The target was the FAD assembly factor SdhE from a Rhodospirillaceae bacterium: MPAPLDIRRRQVRFRCWHRGTREMDLLLGRFADEHLVDLTEEGLGQLEALLEAPDPQLYAWYSGREPVPATYDTFVMRLFKNFRFTPPQP

The starting binder was a nanobody: EVQLVESGGGTVQPGGSLRLSCEVSGTGFRFLLYGWDRQAPGKQRELVATISKGGSINYADSVKGRFAISRDKDKNTVYLEMNNLKPEDTAVYYCDVMALDLRPGKYAESWGQGTQVTVSS

Here is the predicted structure of the unmutated complex.
């Protein structure tokens, strides 16, 4: 049986904040902090699928340097492509 | 359903300014991302600017430093201040939203009818 939705959200939030580089942690982690509460089960599944992609590939789609494949061109991907954050200032 | 009412378009000379407005409404929707797209004759529709529910702002490179998107949460209205307008900014500007339809719990995207912006001497 699938995990309860609130447990899946917490797992996805953890995955977003623990990508292994500061830039990807901040980008995905802050995206998750803004949007996870508003994701349906379908949207959460879309985000889970994106997190399976290697981070260099995910960033290439995010930045527009490479086109998003149709398989990944989802509502959540479109939200993510429009997400920006201000990095901490020195 | 979702209604988007745009206003503020018109004709200006190069270097001029315009302010677009879009009032967004819809019972049973939670609005996640507000934006402006544009489409010039014979061109593909392109993103201009977005602002999220949480205030995250994104601009197309071609408008950075010239356009400013903002939002009035009380009126659920999104604005696009356009400064230093150039002939290549001539297009129909569409307000758009990405939303969650709470019943049935599905995502929705909606666009307005558009407002014409013309920049000519």
């Amino acid at each position: 049986m699938p995990a309860p939705l609130d447990i899946r959200r917490r797992q996805v939030r953890f995955r977003c904040w623990h990508r292994g580089t500061r830039e990807m942690d901040l980008l995905l982690g802050r995206f998750a902090d803004e949007h996870l509460v508003d994701l349906t089960e379908e949207g959460l599944g879309q985000l889970e699928a994106l997190l399976e992609a290697p981070d260099p590939q995910l960033y290439a789609w995010y930045s527009g340097r490479e086109p998003v494949p149709a398989t990944y061109d989802t509502f959540v991907m479109r939200l993510f492509k429009n997400f920006r954050f201000t990095p901490p200032q020195p | 359903e979702v209604q988007l009412v745009e206003s503020g378009g018109g004709t200006v000379q190069p270097g001029g300014s315009l302010r677009l407005s879009c009032e967004v409404s819809g019972t049973g929707f939670r609005f996640l991302l507000y934006g402006w797209d544009r489409q010039a004759p014979g061109k593909q529709r392109e993103l201009v600017a977005t602002i999220s529910k949480g205030g995250s702002i994104n601009y197309a490179d071609s408008v950075k430093g010239r356009f400013a998107i903002s939002r009035d949460k009380d009126k659920n209205t999104v604005y696009l201040e356009m400064n230093n307008l150039k002939p290549e900014d001539t297009a129909v500007y569409y307000c758009d939203v990405m939303a969650l339809d709470l019943r049935p719990g599905k995502y929705a995207e909606s666009w307005g009818q558009g407002t014409q912006v013309t920049v000519s001497s």

The site combined an acidic edge (target E34 and D38), a hydrophobic helical patch (F75 and L79, beside R78) and a stretch from N82 to R84. The binder's CDR1 and CDR3 loops covered the patch, while CDR2 reached the other two parts. Numbering is sequential along each chain and follows no antibody scheme. All structures and binding changes were computed predictions, not measurements.

## Mutant 1

The edits were K to H at position 53, which formed a salt bridge with target D38, and S to R at position 56, which touched target F83 and the R84 backbone. The prediction was a severe impairment. No reliable pose emerged, and neither edit could be blamed alone.

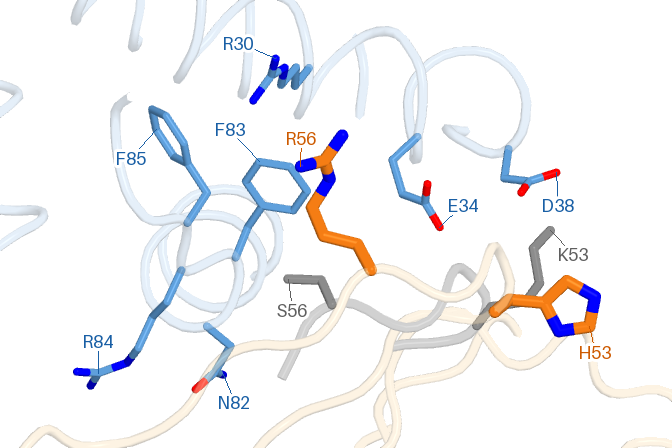
The edits to H53 and R56 near target D38, F83 and R84, with old side chains gray, new ones orange and target residues blue. These views use one predicted model apiece and draw its polar contacts as dashes; the text goes by what most predictions agree on, which may be fewer bonds.

## Mutant 2

The edit was A to V at position 99, which grazed target F75. This binder was predicted to underperform the baseline. It could not be placed confidently, and so faint an original contact did not explain why.

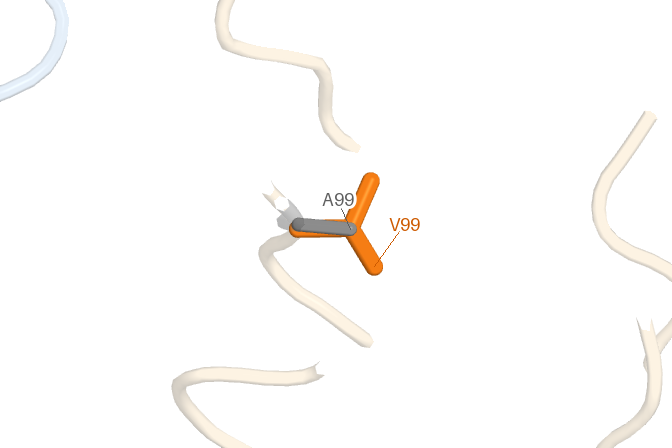
A to V at position 99, with no target residue near enough to draw.

## Mutant 3

L to N at position 32 accompanied G to D at position 54. The leucine lay against target D38, F75 and L79, and the glycine backbone hydrogen-bonded to target E34. The expected effect was much weaker binding. No convincing complex formed, perhaps through lost hydrophobic contact, repulsion from E34, or both.

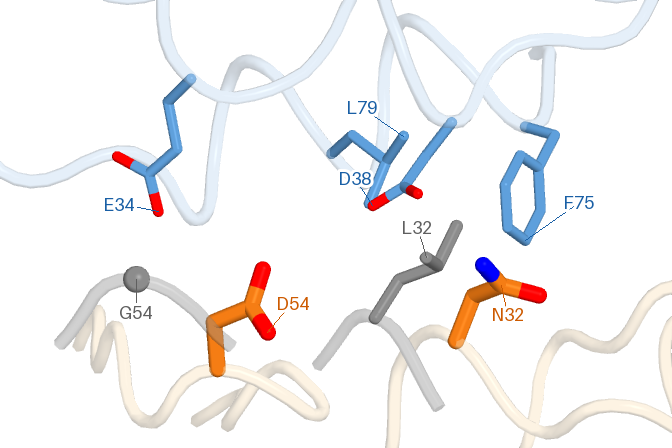
The edits to N32 and D54 near target E34, D38, F75 and L79.

## Mutant 4

S to F at position 56 replaced a serine that touched target F83 and hydrogen-bonded to the R84 backbone. The prediction was an improvement, and this became the baseline. The ring rested on target E34 and F83, probably burying enough surface to outweigh the lost bond.

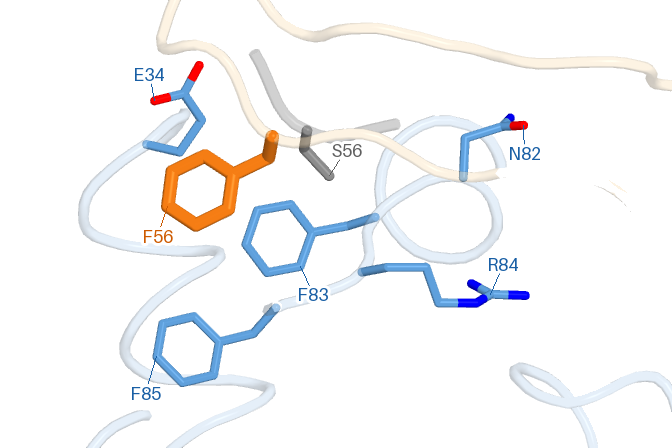
S to F at position 56 near target E34 and F83.

## Mutant 5

The edits were R to L at position 30, salt-bridged to target D38, and L to K at position 33, which touched target L79 and N82. This binder was predicted to fall far below the baseline. Its pose was uncertain. Losing the bridge or placing a charge against L79 could each have been responsible.

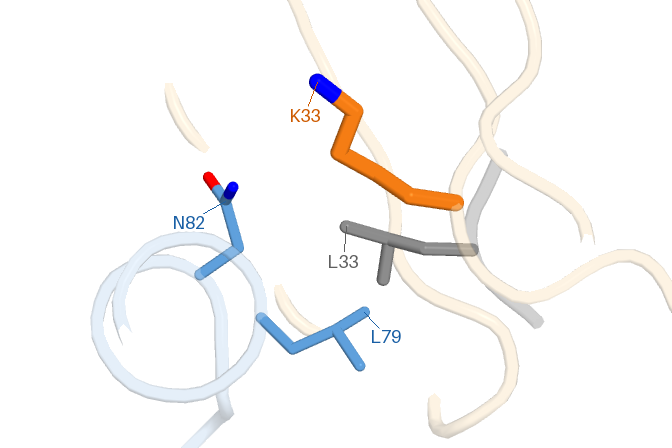
L to K at position 33 near target L79 and N82.

## Mutant 6

L to S at position 32 changed only the leucine lying on target D38, F75 and L79. Binding was expected to weaken greatly. No dependable pose remained, suggesting that this position needed nonpolar bulk.

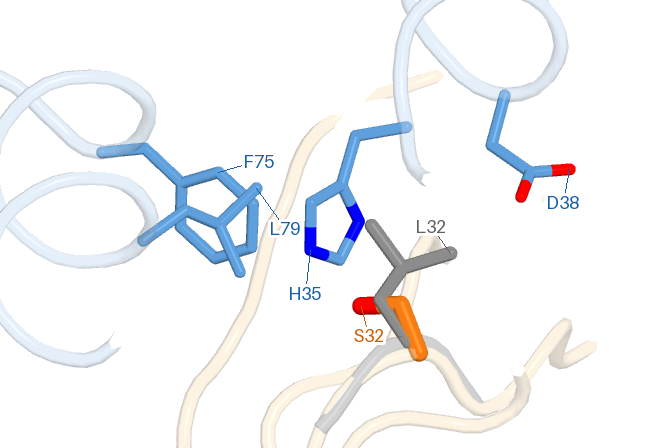
L to S at position 32, laid onto the earlier pose, near target D38, F75 and L79.

## Mutant 7

L to Y at position 100 accompanied Y to N at position 107. The leucine touched target T40, while the tyrosine hydrogen-bonded to T40 and touched G43 and F75. The prediction was little change, and the baseline stayed. Binder Y100 reached target L39, T40 and F75, whereas N107 kept only F75, so gains may have offset losses.

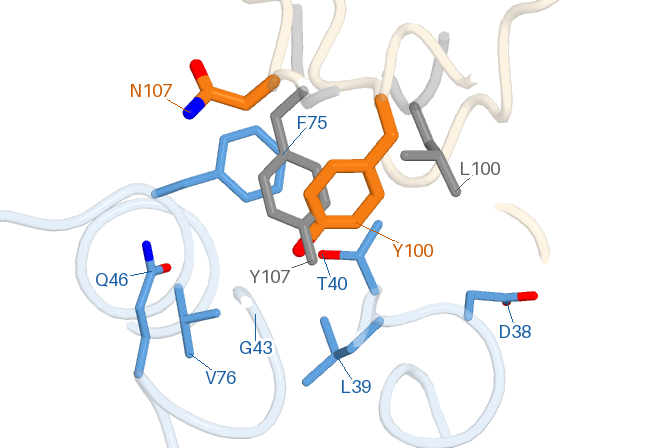
The edits to Y100 and N107 near target L39, T40 and F75.

## Mutant 8

Y to R at position 107 replaced the same partner of target T40, G43 and F75, this time alone. The binder was predicted to trail the baseline badly. No credible pose appeared, possibly because a flexible, charged chain substituted poorly for a ring beside F75.

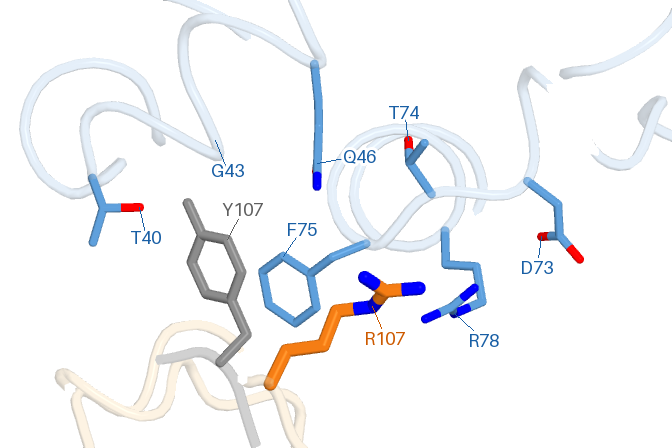
Y to R at position 107 near target T40, F75 and R78.

## Mutant 9

The edits were L to F at position 32, on target D38, F75 and L79, and N to G at position 58, hydrogen-bonded to target R84. The expected effect was stronger binding, and both were carried forward. Binder F32 added target H35 and L39 to its contacts, while G58 scarcely reached R84. Fuller packing was a plausible cause, though neither edit was tested alone.

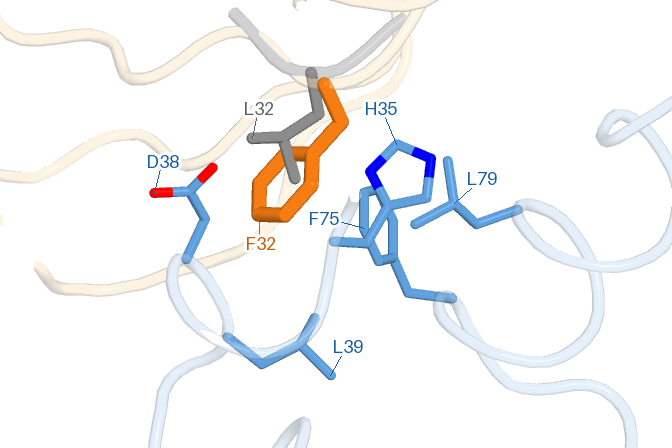
L to F at position 32 among target H35, D38, L39, F75 and L79.

## Mutant 10

G to A at position 58, which grazed target R84, accompanied Y to E at position 107, which engaged target T40, G43 and F75. The prediction was a large impairment. Binder A58 touched R84, and E107 gained a salt bridge to target R78 but lost T40 and approached the like charge of target E42. Those costs may have dominated, although the alanine could have contributed.

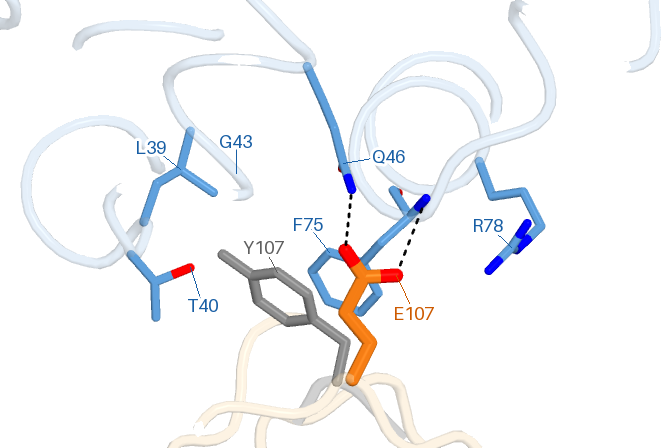
Y to E at position 107 near target T40, F75 and R78.

## Mutant 11

The edit was L to I at position 33, which lay on target L79 and N82. This binder was predicted to roughly match the baseline and was not kept. Isoleucine preserved both contacts and added target F83, while binder F56 lost target F85, apparently an even exchange.

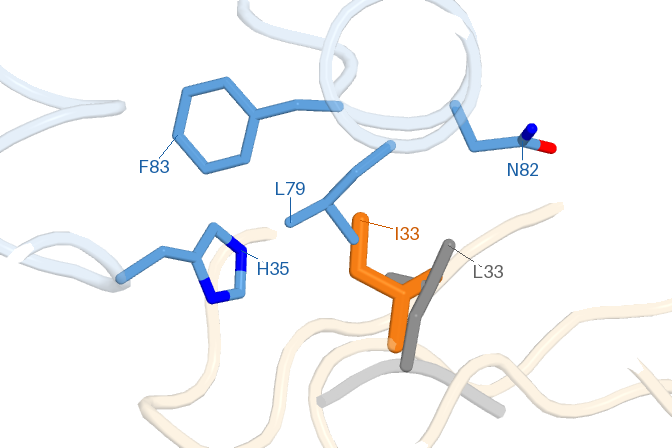
L to I at position 33 near target L79, N82 and F83.

## Mutant 12

The edits were A to W at position 99, barely reaching target F75, and E to F at position 109, which touched F75 and formed a salt bridge with target R78. Binding was expected to weaken. Binder W99 gained no contact, and F109 merely rested on R78, so the lost charge pair was a possible cause.

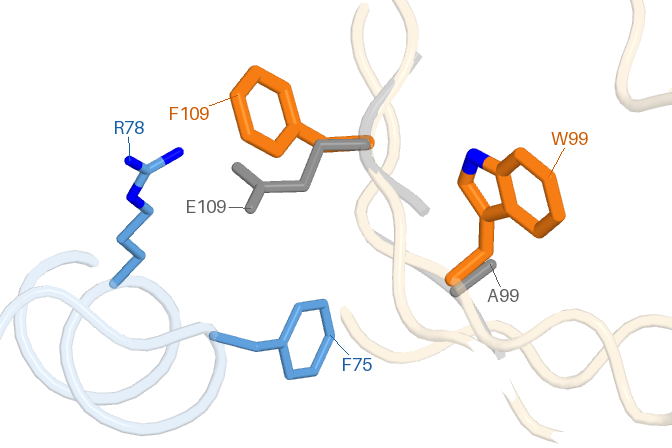
The edits to W99 and F109 near target F75 and R78.

## Mutant 13

F to Y at position 32 accompanied I to Y at position 57. The phenylalanine sat among target H35, D38, L39, F75 and L79, and the isoleucine brushed target R84. The prediction was a large improvement, and both edits entered the baseline.

Binder Y32 kept the packing and added a hydrogen bond to the target D38 backbone. Binder Y57 lay on target T86 and paired its backbone with those of R84 and T86. Elsewhere, binder F56 reached target P88, and binder K53 lost its salt bridge. The new hydrogen bonds probably helped, but the credit could not be divided.

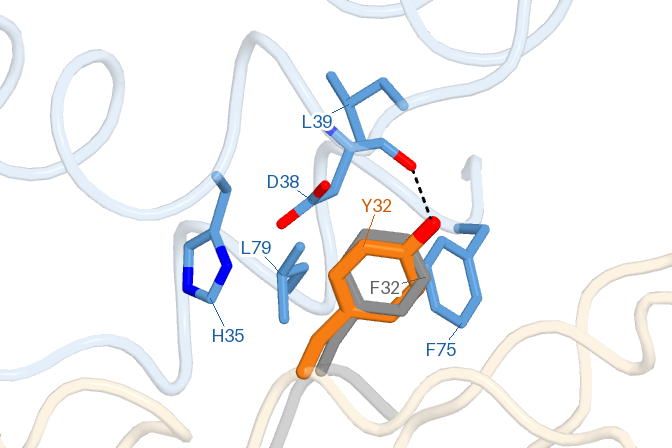
F to Y at position 32 among target H35, D38, L39, F75 and L79.

## Mutant 14

The edits were Y to E at position 32, with the contacts just described, and F to G at position 56, which spanned target R30, E34, F83, F85, P87 and P88. This binder was predicted to underperform the baseline by far. The pose shifted, leaving binder E32 on target F75 alone and G56 with a backbone hydrogen bond to target N82. Removing two rings probably cost too much packing.

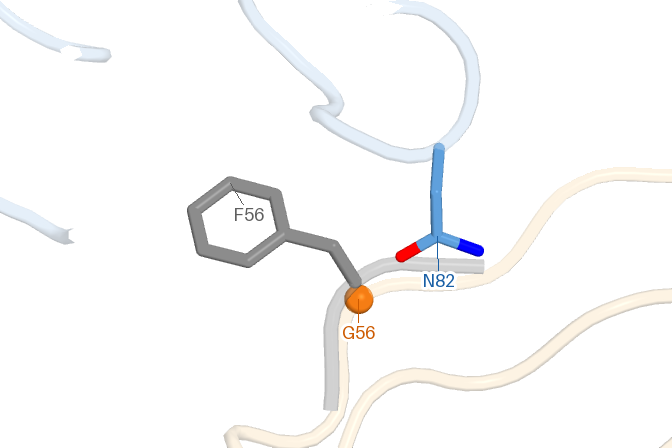
F to G at position 56 near target N82, with the old binder laid onto the new pose.

## Mutant 15

G to Y at position 55 replaced a glycine that skimmed target E34 and T86 to P88. The expected effect was weaker binding. The tyrosine found no stable partner, and binder F56 lost target P87 and P88, suggesting that glycine allowed a loop shape that positioned its neighbour.

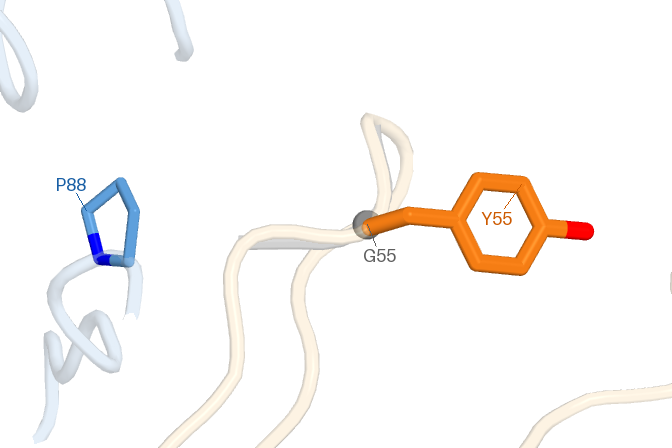
G to Y at position 55 near target P88.

## Mutant 16

G to F at position 55, the same lightly engaged glycine, accompanied Y to M at position 57, which paired with target R84 and T86. The prediction was a severe impairment. Binder F55 made no lasting contact, and M57 only brushed target R84 to T86. Either edit could have disrupted the backbone pairing.

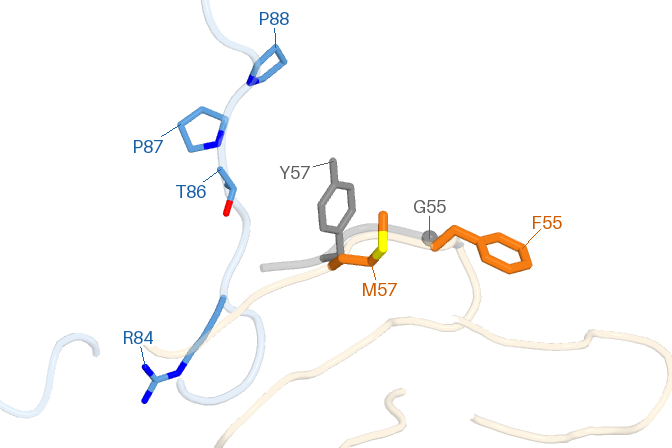
The edits to F55 and M57 near target R84, T86, P87 and P88.

## Mutant 17

The edits were T to H at position 50, which touched and hydrogen-bonded to target N82, and L to T at position 100, on target T40. This binder was predicted to fall far short of the baseline. Both positions kept their contacts, but binder Y57 lost its backbone pairing with target R84 and T86. The larger histidine may have displaced that segment, though it was not tested alone.

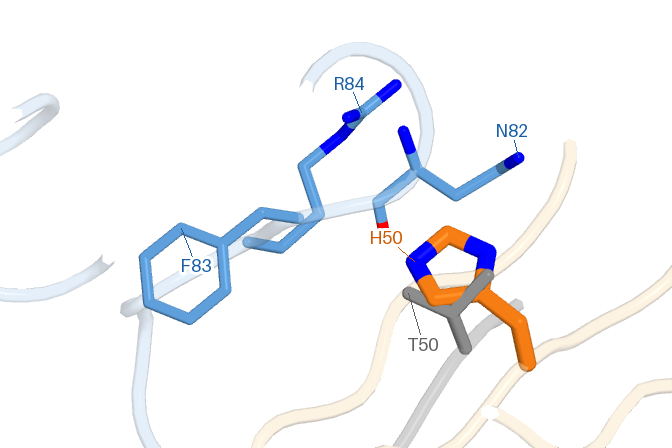
T to H at position 50 near target N82, F83 and R84.

## The final design

Mutant 13 was the best design, with far stronger predicted binding than the start: EVQLVESGGGTVQPGGSLRLSCEVSGTGFRFYLYGWDRQAPGKQRELVATISKGGFYGYADSVKGRFAISRDKDKNTVYLEMNNLKPEDTAVYYCDVMALDLRPGKYAESWGQGTQVTVSS

It carried L to Y at position 32, S to F at position 56, I to Y at position 57 and N to G at position 58.

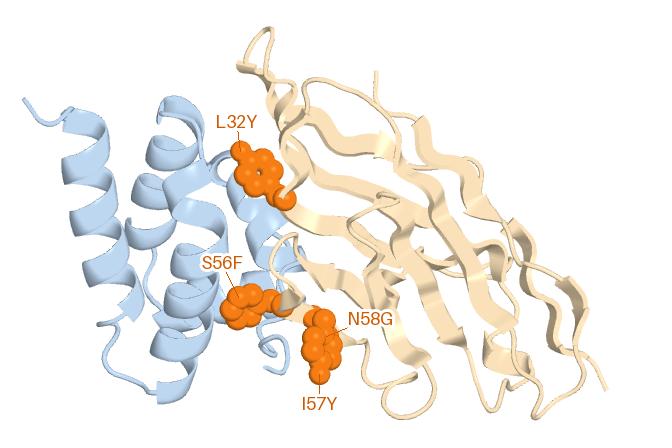
The final complex, with the target pale blue, the binder pale orange and side chains that differ from the start as orange spheres.

The predictions favored aromatic rings at two binder positions: 32, between target H35, L39, F75 and L79, and 56, against target E34 and the loop from F83 to P88. They also favored backbone pairing with that loop, seen with tyrosine at 57. Of these gains, only phenylalanine at 56 was isolated by a single edit.

Around this core, the favored binder kept leucine or isoleucine at 33, tyrosine at 107 for target T40 and F75, glutamate at 109 opposite target R78, and small residues at 50, 55 and 58. The predictions argued against small polar residues at 32, charge at 107, and bulk at 55 or 99. Paired edits also cast doubt on charge at 32, 33, 54 and 56, and on any change that disturbed the backbone pairing at 57.